Q: The target is a bacterial DUF29 family protein: MEELLELKEKLLKGDIQRSLELVEELTEMGRKDIIKTIRSYAVILLLHLIKQQVENRSTRSWDVSIRNSILEIKEENKRPKSAGVYLSLEDLQEVLETAYQQALNKASLEVEEGRYEVRELEDKVNRAEILDRALGLITAESE

The starting design is a 90-residue minibinder: SFAGQLRAIADLQAQLARVQNERPNGGAGRRSQQRRIKRTKRKIRMGASEYKRGDLLELLDIEANGGDPARARELRAQALILLAAIRAAQ

Folding the sequences together gives this model.
């Protein structure tokens, strides 16, 4: 990783200001990776919550997808040694909002075997309820 | 503390080694292993970056306010040690 090598060089030269800039860049890269990973699982989570809401049912397969998506989001967001989380509740809410449209697009192909166009499905789905439910699931303590 | 951060990195390195040595069954198992490897390597980078930030801020303060040069030398040496551990895990 080129940023780590440059950081070594700047530390050896005593360029503390550039070293700090590199540390901030590395932190932001890691944060972007966390967000990207969580968003991809959020799409899967939201997709299945939408299917449950519109079809007013669930399946074992959907339940597994929901549980696994929640677990992966929580594991990605954990800091080591119980040091808290990388993304706050507000950060997670934003990720869910950015994931919603892609989840809706995917759901339009799957809900009732593709019966609805995306706009029709959007009208049937309570977006606020889906997002609130997803946020509750990924921030809930596991007890 | 520096000792606490070294321990946290060592624990993560041990975890990384355990995940790398797993013998997963099938493609789903391999994908899961790769996700956990990537996640662990990211945690190593981010944890150590946060420690180095604190050390570097203290270093900058010593230079600006004329603090103890022995402490400054210690902080730079510690940052380099931690960075070497991070790079080895990548």
């Amino acid at each position: 990783m080129e940023e780590l090598l440059e950081l070594k060089e700047k530390l050896l030269k005593g360029d503390i200001q550039r070293s700090l800039e590199l540390v901030e860049e590395l932190t932001e890269m890691g944060r972007k990776d966390i967000i990207k990973t969580i968003r991809s699982y959020a799409v899967i989570l939201l997709l299945h919550l939408i299917k449950q809401q519109v079809e007013n049912r669930s399946t074992r397969s959907w339940d597994v997808s929901i549980r696994n998506s929640i677990l992966e989001i929580k594991e990605e967001n954990k800091r080591p040694k119980s040091a808290g989380v990388y993304l706050s509740l507000e950060d997670l809410q934003e990720v869910l909002e950015t994931a919603y449209q892609q989840a809706l697009n995917k759901a339009s192909l799957e809900v009732e075997e593709g019966r609805y166009e995306v706009r029709e499905l959007e009208d049937k789905v309570n977006r606020a309820e889906i997002l609130d439910r997803a946020l509750g699931l990924i921030t809930a303590e596991s007890e | 503390s520096f000792a606490g951060q070294l321990r946290a990195i060592a624990d993560l390195q041990a975890q990384l080694a355990r995940v790398q040595n797993e013998r997963p069954n099938g493609g789903a198992g391999r994908r899961s292993q790769q996700r956990r490897i990537k996640r662990t390597k990211r945690k190593i980078r981010m944890g150590a970056s946060e420690y180095k930030r604190g050390d570097l801020l203290e270093l900058l303060d010593i230079e600006a306010n004329g603090g103890d040069p022995a402490r400054a030398r210690e902080l730079r040496a510690q940052a380099l040690i931690l960075l070497a551990a991070i790079r080895a895990a990548q």

Where do they meet?

A: The binder's second helix runs from a hydrophobic patch around target Ile16, Leu20 and Val23 to a charged region around target Glu72, Glu76 and Arg79. Its third helix covers target Leu4, Leu7 and Leu11, and its first touches the target loop at Pro80 and Lys81. Every structure and binding effect described here is a computational prediction, not a measurement.

Each variant is made from, and compared with, the best design so far, called the template. Edited residues are the binder's, and the partners they touch are the target's.

Q: Glu50 forms a salt bridge with Arg79, Leu56 rests on Ile16, Ser19 and Leu20, and Ala85 has no steady partner. What affinity change is expected from glutamate 50 to lysine, leucine 56 to valine and alanine 85 to leucine?

A: A large decrease. No reliable bound structure emerges, so repulsion between Lys50 and target Arg79, or poorer packing by the shorter valine, can only be suspected.

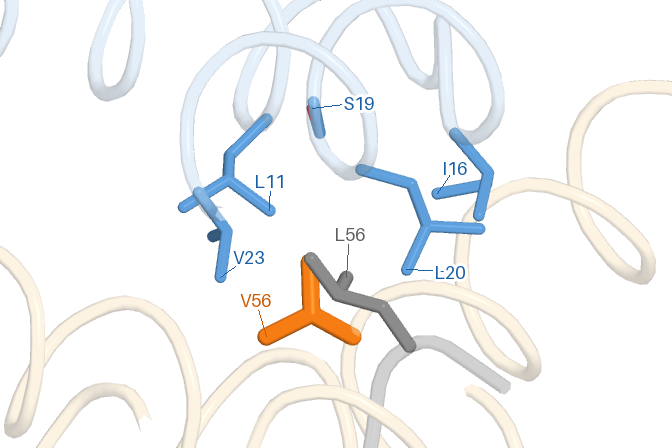
Leucine 56 to valine, overlaid on the template's pose, with the old side chain gray, the new orange, and target residues including Ile16 and Leu20 blue. Here and below, any dashes link polar atoms that lie close in one sampled model; the discussion ignores those that don't recur across predictions.

Q: Arg53 touches Val23 and pairs with Glu24, while Ala79 touches Leu11. Are arginine 53 to isoleucine and alanine 79 to leucine bad news for binding?

A: Yes, predicted binding weakens. Ile53 meets Leu20 and Val23, and Leu79 keeps Leu11, but that packing probably cannot replace the salt bridge.

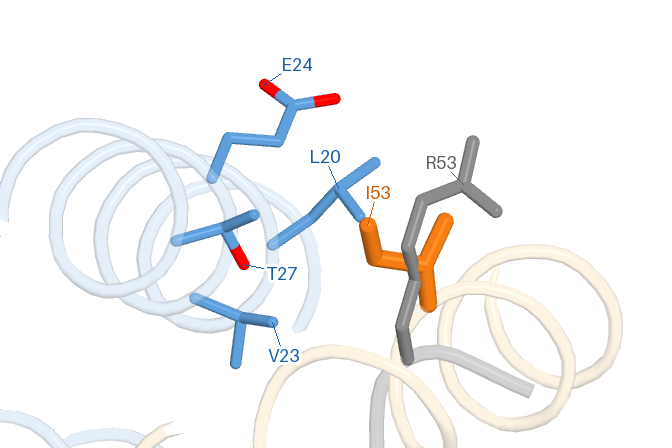
Arginine 53 to isoleucine, beside target Leu20, Val23 and Glu24.

Q: Arg39 bridges to Glu72 and Glu76, and Ser49 grazes Val23, Leu26 and Thr27. With arginine 39 to tyrosine and serine 49 to valine, would the binder lose grip?

A: Yes, its modelled grip loosens greatly. Tyr39 lies against Thr37, Tyr41 and Glu76, and Val49 against Val23 and Leu26. Both salt bridges vanish, as does binder Arg35's with Glu72, suggesting that this acidic patch needs positive partners.

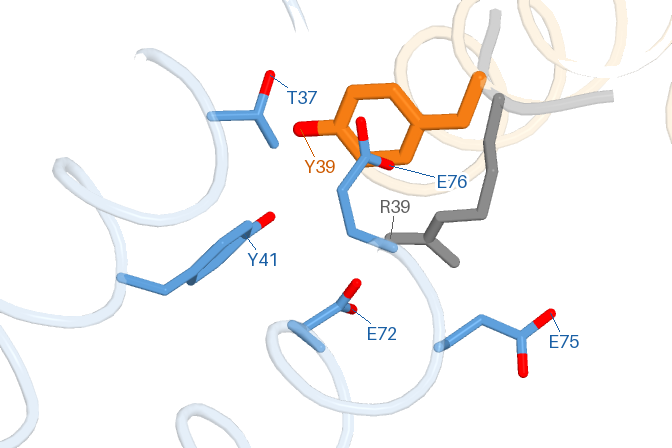
Arginine 39 to tyrosine, beside target Tyr41, Glu72 and Glu76.

Q: Arg42 touches Gly30 and Ile34 and holds Glu76 by side chain and backbone; Leu59 touches Ile16. How do arginine 42 to methionine, leucine 59 to tyrosine and the loosely engaged serine 49 to isoleucine affect the favourability of binding?

A: It is predicted to go down. Met42 meets Ile34 and Tyr86, Tyr59 keeps Ile16, and Ile49 reaches Leu26 and Thr27. Losing both links to Glu76 is a plausible cause.

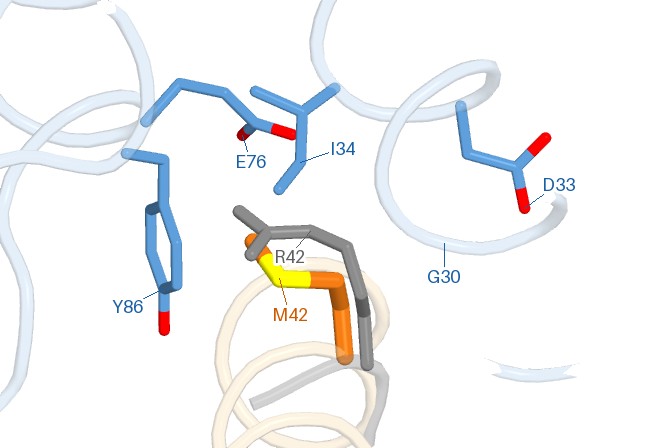
Arginine 42 to methionine, beside target Ile34, Glu76 and Tyr86.

Q: Glu50 pairs with Arg79, and Glu63 only brushes Ile16. What is the expected affinity change for glutamate 50 to glutamine with glutamate 63 to aspartate?

A: A large decrease. Gln50 hardly reaches Arg79, Asp63 remains peripheral, and binder Leu56 loses Ile16. Glutamine has about glutamate's size without its charge, which points to the salt bridge, though the edit is not isolated.

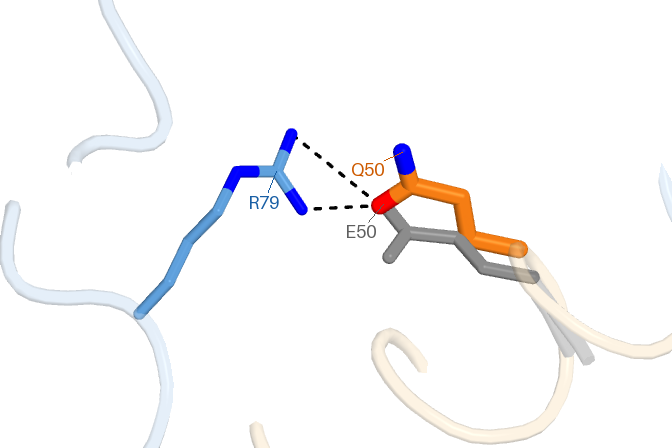
Glutamate 50 to glutamine, beside target Arg79.

Q: Arg45 touches Met1, while Ile86 and Arg87 touch Leu4, with Arg87 also near Lys8. Are arginine 45 to glutamine, isoleucine 86 to valine and arginine 87 to methionine bad news?

A: No, they are good news for predicted binding, and all three enter the template. Gln45 meets Leu26, Val86 and Met87 keep Leu4, and binder Lys38 gains a salt bridge with Asp33. Methionine may help by covering Leu4 without repelling Lys8, but the edits share the result.

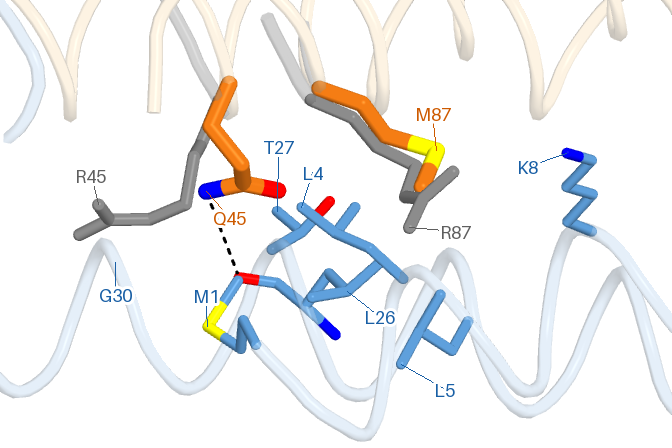
Arginine 87 to methionine and arginine 45 to glutamine, with target Met1, Leu4, Lys8 and Leu26.

Q: Ser49 skims Val23, Leu26 and Thr27, and Val86 sits on Leu4. Would serine 49 to leucine with valine 86 to isoleucine loosen the grip?

A: No, the computed grip stays about the same, so neither is kept. Leu49 contacts Val23 and Leu26, and Ile86 keeps Leu4. Binder Gln45 loses Leu26, so contacts may simply be traded.

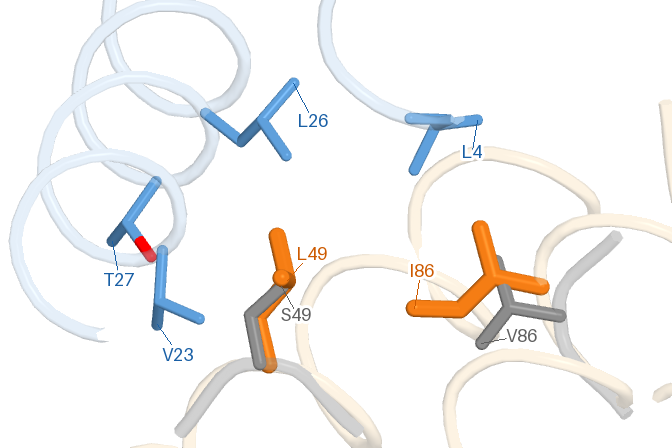
Serine 49 to leucine and valine 86 to isoleucine, with target Leu4, Val23 and Leu26.

Q: Glu50 pairs with Arg79, and Leu57 lies on Leu20. How do glutamate 50 to tyrosine and leucine 57 to methionine affect thermodynamic favourability?

A: It falls in the prediction. Met57 still covers Leu20, but Tyr50 merely grazes Thr27. The missing bridge to Arg79 is again the likely cost.

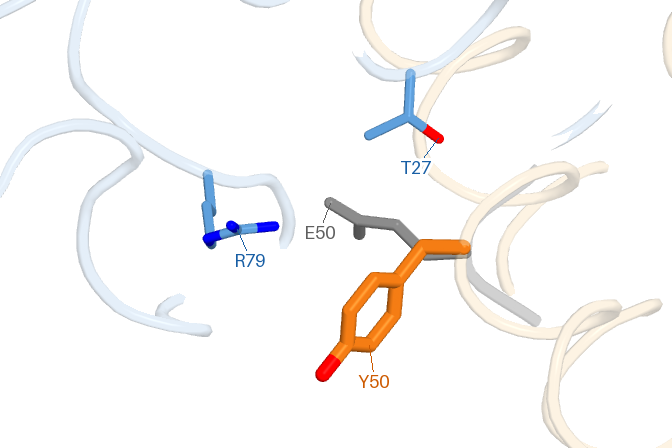
Glutamate 50 to tyrosine, beside target Thr27 and Arg79.

Q: Arg42 holds Glu76, Leu56 nestles among Ile16, Ser19, Leu20 and Val23, and Leu83 covers Leu4, Leu7 and Lys8. What should arginine 42 to phenylalanine, leucine 56 to threonine and leucine 83 to methionine do to affinity?

A: A large decrease is predicted, with no trustworthy pose to explain it. Removing a salt bridge and putting a small polar residue in a hydrophobic patch could both contribute.

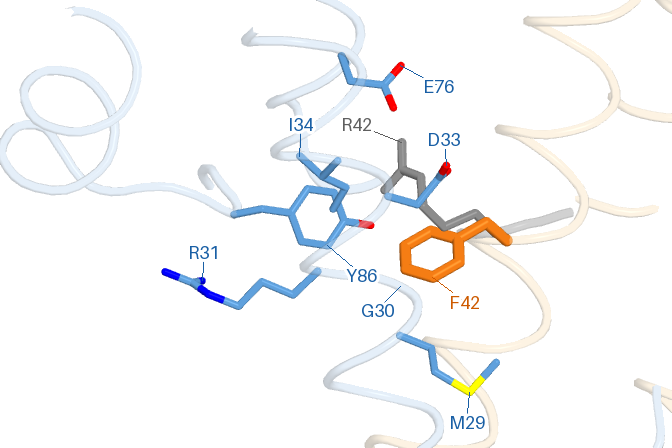
Arginine 42 to phenylalanine, overlaid on the template's pose near target Ile34 and Glu76.

Q: Leu56 occupies that same patch, and Met87 touches Leu4. Are leucine 56 to tyrosine and methionine 87 to tyrosine bad news?

A: Yes, very bad for predicted binding. Tyr56 keeps Ser19, Leu20 and Val23 but swaps Ile16 for Leu11, while Tyr87 leaves Leu4 and scarcely reaches Leu5. The rings may fit poorly where aliphatic chains sit comfortably.

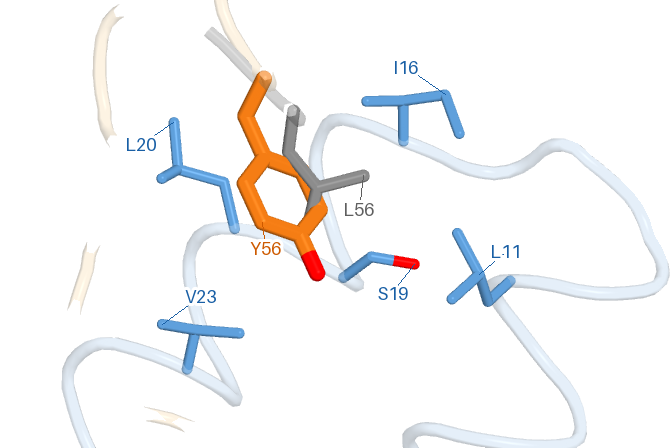
Leucine 56 to tyrosine, among target Leu11, Ile16, Leu20 and Val23.

Q: Gln45 rests on Leu26, and Leu56 spans Ile16 to Val23. Would glutamine 45 to aspartate with leucine 56 to valine cost grip?

A: Yes, the predicted grip loosens sharply, and no dependable pose remains. Valine is shorter than leucine and less suited to a helix, although the aspartate may also matter.

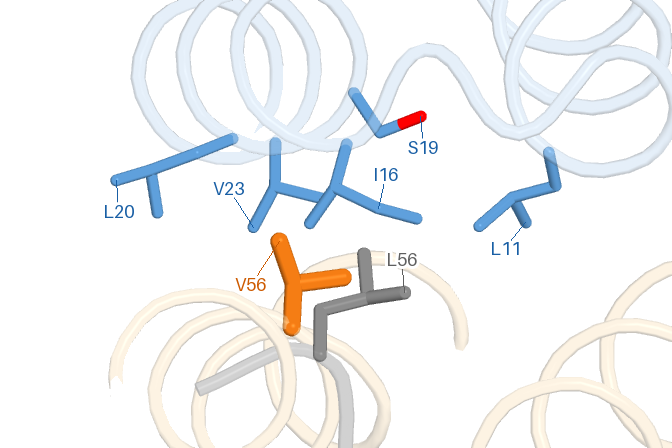
Leucine 56 to valine, with target Ile16, Ser19, Leu20 and Val23.

Q: Gln45 touches Leu26, while Lys52 hardly meets Leu7 and Val23. How is the favourability of binding affected by glutamine 45 to arginine and lysine 52 to methionine?

A: It is computed to go up, and both join the template. Arg45 returns to Met1, Met52 settles against Leu7 and Val23, and binder Arg76 gains hydrogen bonds to the backbone of Leu11 and Leu12. An uncharged chain at 52 probably suits its hydrophobic neighbours better, though it is not tested alone.

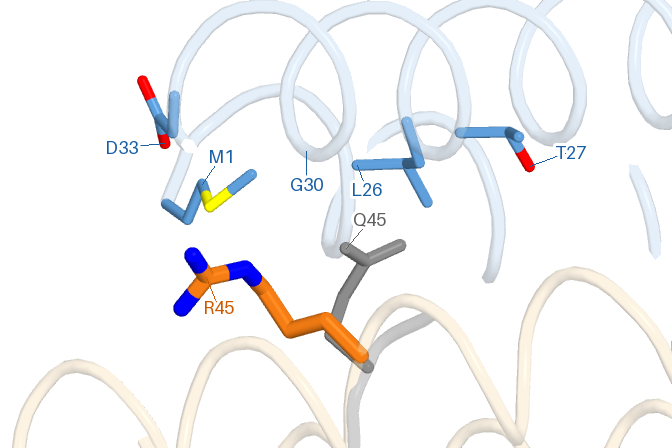
Glutamine 45 to arginine, beside target Met1 and Leu26.

Q: Lys43 touches Pro80 and bonds to Lys78's backbone, Ala77 has no steady partner, and Leu80 covers Leu11 and Leu12. What affinity change is expected from lysine 43 to arginine, alanine 77 to glutamine and leucine 80 to phenylalanine?

A: None to speak of, so the template stands. Arg43 adds a salt bridge with Glu75, Gln77 stays free, and Phe80 covers the same leucines. Binder Arg76 loses its hydrogen bonds, perhaps offsetting the gain.

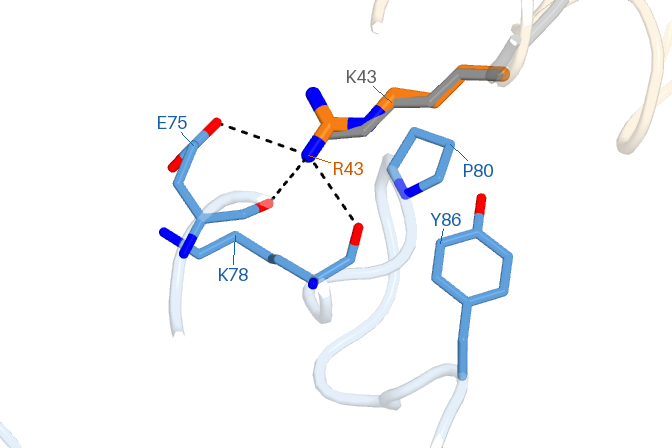
Lysine 43 to arginine, beside target Glu75, Lys78 and Pro80.

Q: Leu57 touches Leu20, Arg76 bonds to the backbone of Leu11 and Leu12, and Ala79 touches Leu11. Are leucine 57 to phenylalanine, arginine 76 to phenylalanine and alanine 79 to leucine bad news?

A: Neither good nor bad in the prediction, and none is kept. Phe57 and Leu79 retain their partners, while Phe76 lies against Gly14 and Ile16, possibly replacing hydrogen bonds with packing of similar worth.

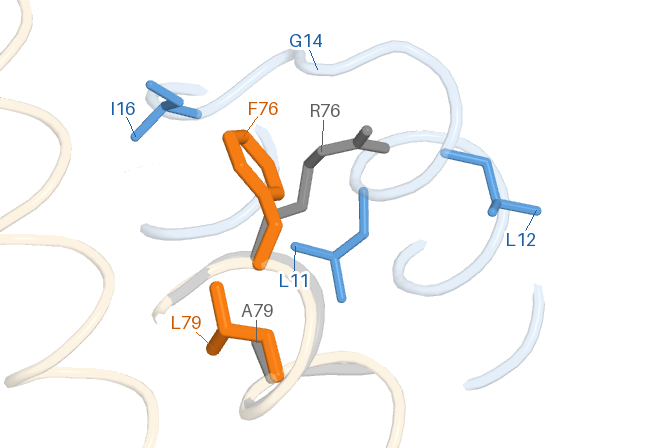
Arginine 76 to phenylalanine and alanine 79 to leucine, with target Leu11, Leu12, Gly14 and Ile16.

Q: Lys43 meets Lys78 and Pro80, Arg45 meets Met1, and Glu63 brushes Ile16. Would lysine 43 to arginine, arginine 45 to glutamate and glutamate 63 to arginine loosen the grip?

A: No, the modelled grip is much the same. Arg43 pairs with Glu75, Glu45 disengages, and Arg63 reaches Ile16 and Gly14's backbone. These contacts may matter little, or cancel out.

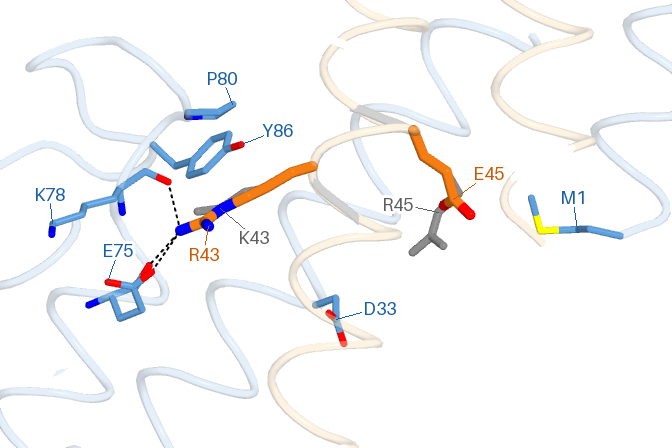
Lysine 43 to arginine and arginine 45 to glutamate, with target Met1, Glu75 and Pro80.

Q: Lys43 lies by Lys78 and Pro80, Ser49 skims Val23 and Leu26, and Leu80 covers Leu11 and Leu12. How do lysine 43 to arginine, serine 49 to leucine and leucine 80 to phenylalanine affect favourability?

A: It is predicted to be essentially unaffected. Arg43 bridges to Glu75, Leu49 engages Val23 and Leu26, and Phe80 keeps both leucines. Binder Arg39, Arg42 and Arg45 each shed some packing, which may balance the additions.

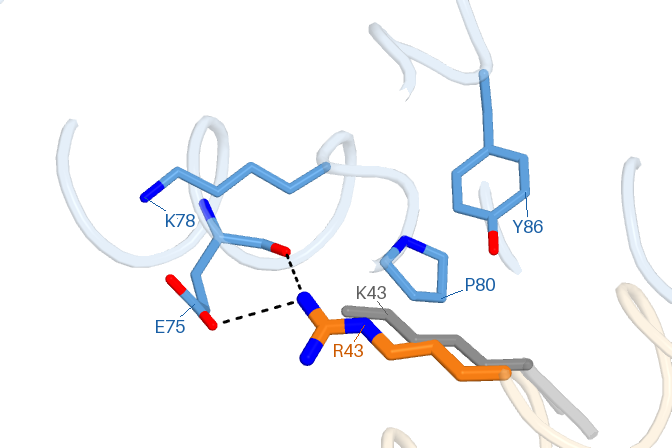
Lysine 43 to arginine, near target Glu75, Pro80 and Tyr86.

Q: Arg53 pairs with Glu24, Leu56 touches Ile16, Ser19 and Leu20, and Leu83 touches Leu4, Leu7 and Lys8. What is the expected affinity change for arginine 53 to histidine, leucine 56 to proline and leucine 83 to phenylalanine?

A: A large decrease. His53 touches Glu24 without a salt bridge, Pro56 has no steady contact, and Phe83 meets Leu4, Leu7 and Val23. Proline probably disturbs the helix as well as vacating the patch.

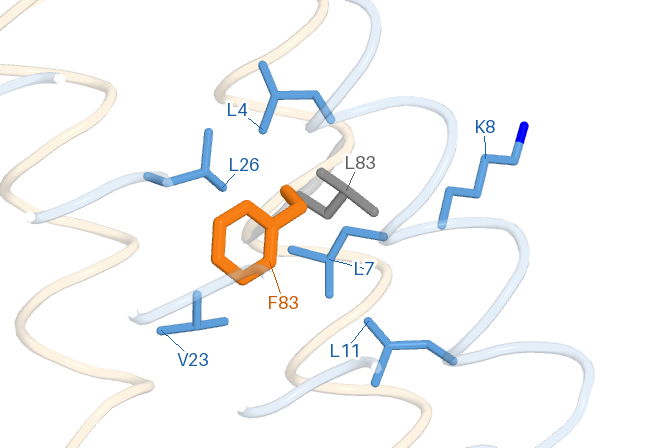
Leucine 83 to phenylalanine, beside target Leu4, Leu7 and Val23.

Q: Binder Leu12 touches Pro80, Ser49 grazes Val23 and Leu26, and Met87 touches Leu4. Are leucine 12 to valine, serine 49 to leucine and methionine 87 to isoleucine bad news?

A: No, predicted binding is about level. Val12 keeps Pro80 and Leu49 engages Val23 and Leu26, but Ile87 scarcely reaches Leu4. Extra bulk at 49 again seems to bring no net benefit.

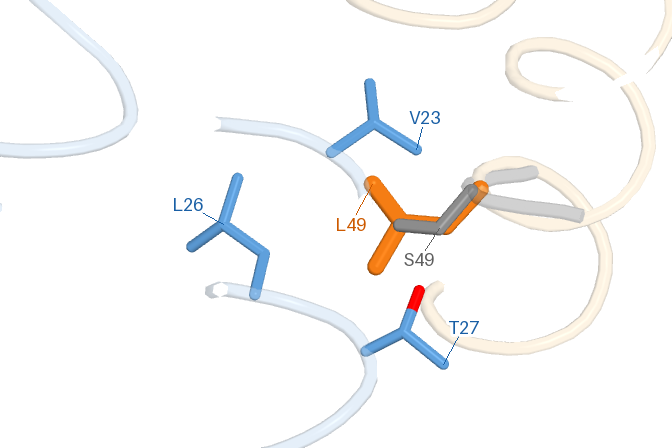
Serine 49 to leucine, beside target Val23, Leu26 and Thr27.

Q: Asp11 pairs with Lys81, Arg39 with Glu72 and Glu76, and Met46 lies on Gly30, Ile34 and Tyr86. Would aspartate 11 to glutamate, arginine 39 to lysine and methionine 46 to glutamine cost grip?

A: Yes, the predicted grip loosens. Glu11 loses Lys81, and Lys39 holds only Glu72. Gln46 keeps methionine's partners and bonds to Thr27's backbone, but brings a polar group beside Ile34. The first two edits preserve charge, so side-chain geometry may matter too.

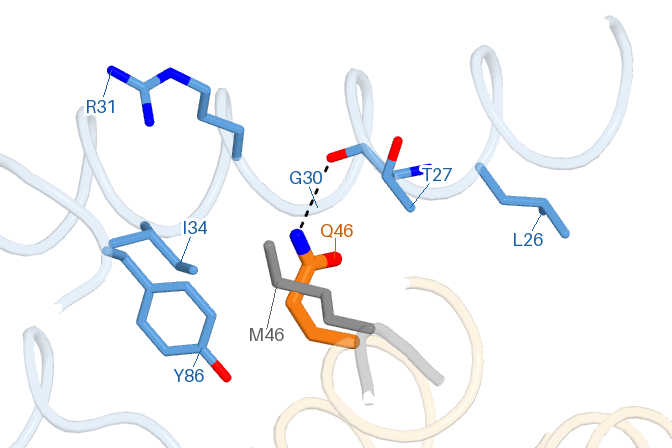
Methionine 46 to glutamine, among target Thr27, Gly30, Ile34 and Tyr86.

Q: Which design is best overall?

A: The standing template: SFAGQLRAIADLQAQLARVQNERPNGGAGRRSQQRRIKRTKRKIRMGASEYMRGDLLELLDIEANGGDPARARELRAQALILLAAVMAAQ

It differs from the start by lysine 52 to methionine, isoleucine 86 to valine and arginine 87 to methionine, with position 45 back at arginine. It is predicted to bind far better than the start, through a confidently modelled interface.

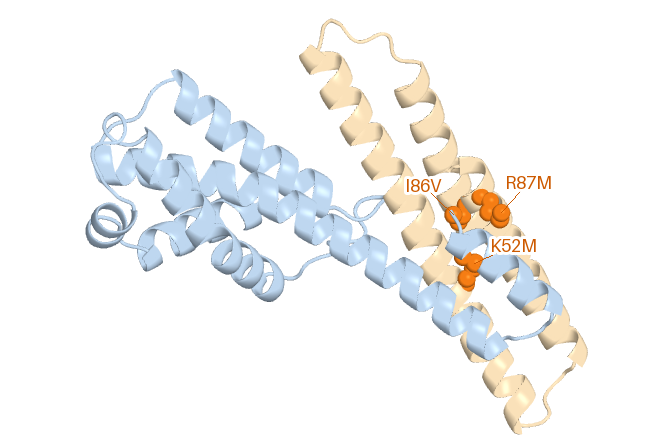
The final complex, with the target pale blue, the binder pale orange and side chains that differ from the start as orange spheres.

Q: What does this target want from a binder?

A: The predictions favour matched charges: binder Arg39 and Arg42 at the patch formed by target Glu72 and Glu76, Glu50 against target Arg79, and Arg53 against target Glu24. On the hydrophobic surface they favour leucine at 56, and designs with methionine at 52 and 87, facing target Leu7, Val23 and Leu4.

They disfavour breaking those salt bridges or replacing Leu56, whether with a shorter chain, tyrosine or proline. Binder positions 43, 57, 76, 79 and 80 look more tolerant, though added contacts there bring no evident gain. Because every variant combines edits, each preference is an inference from the overall pattern.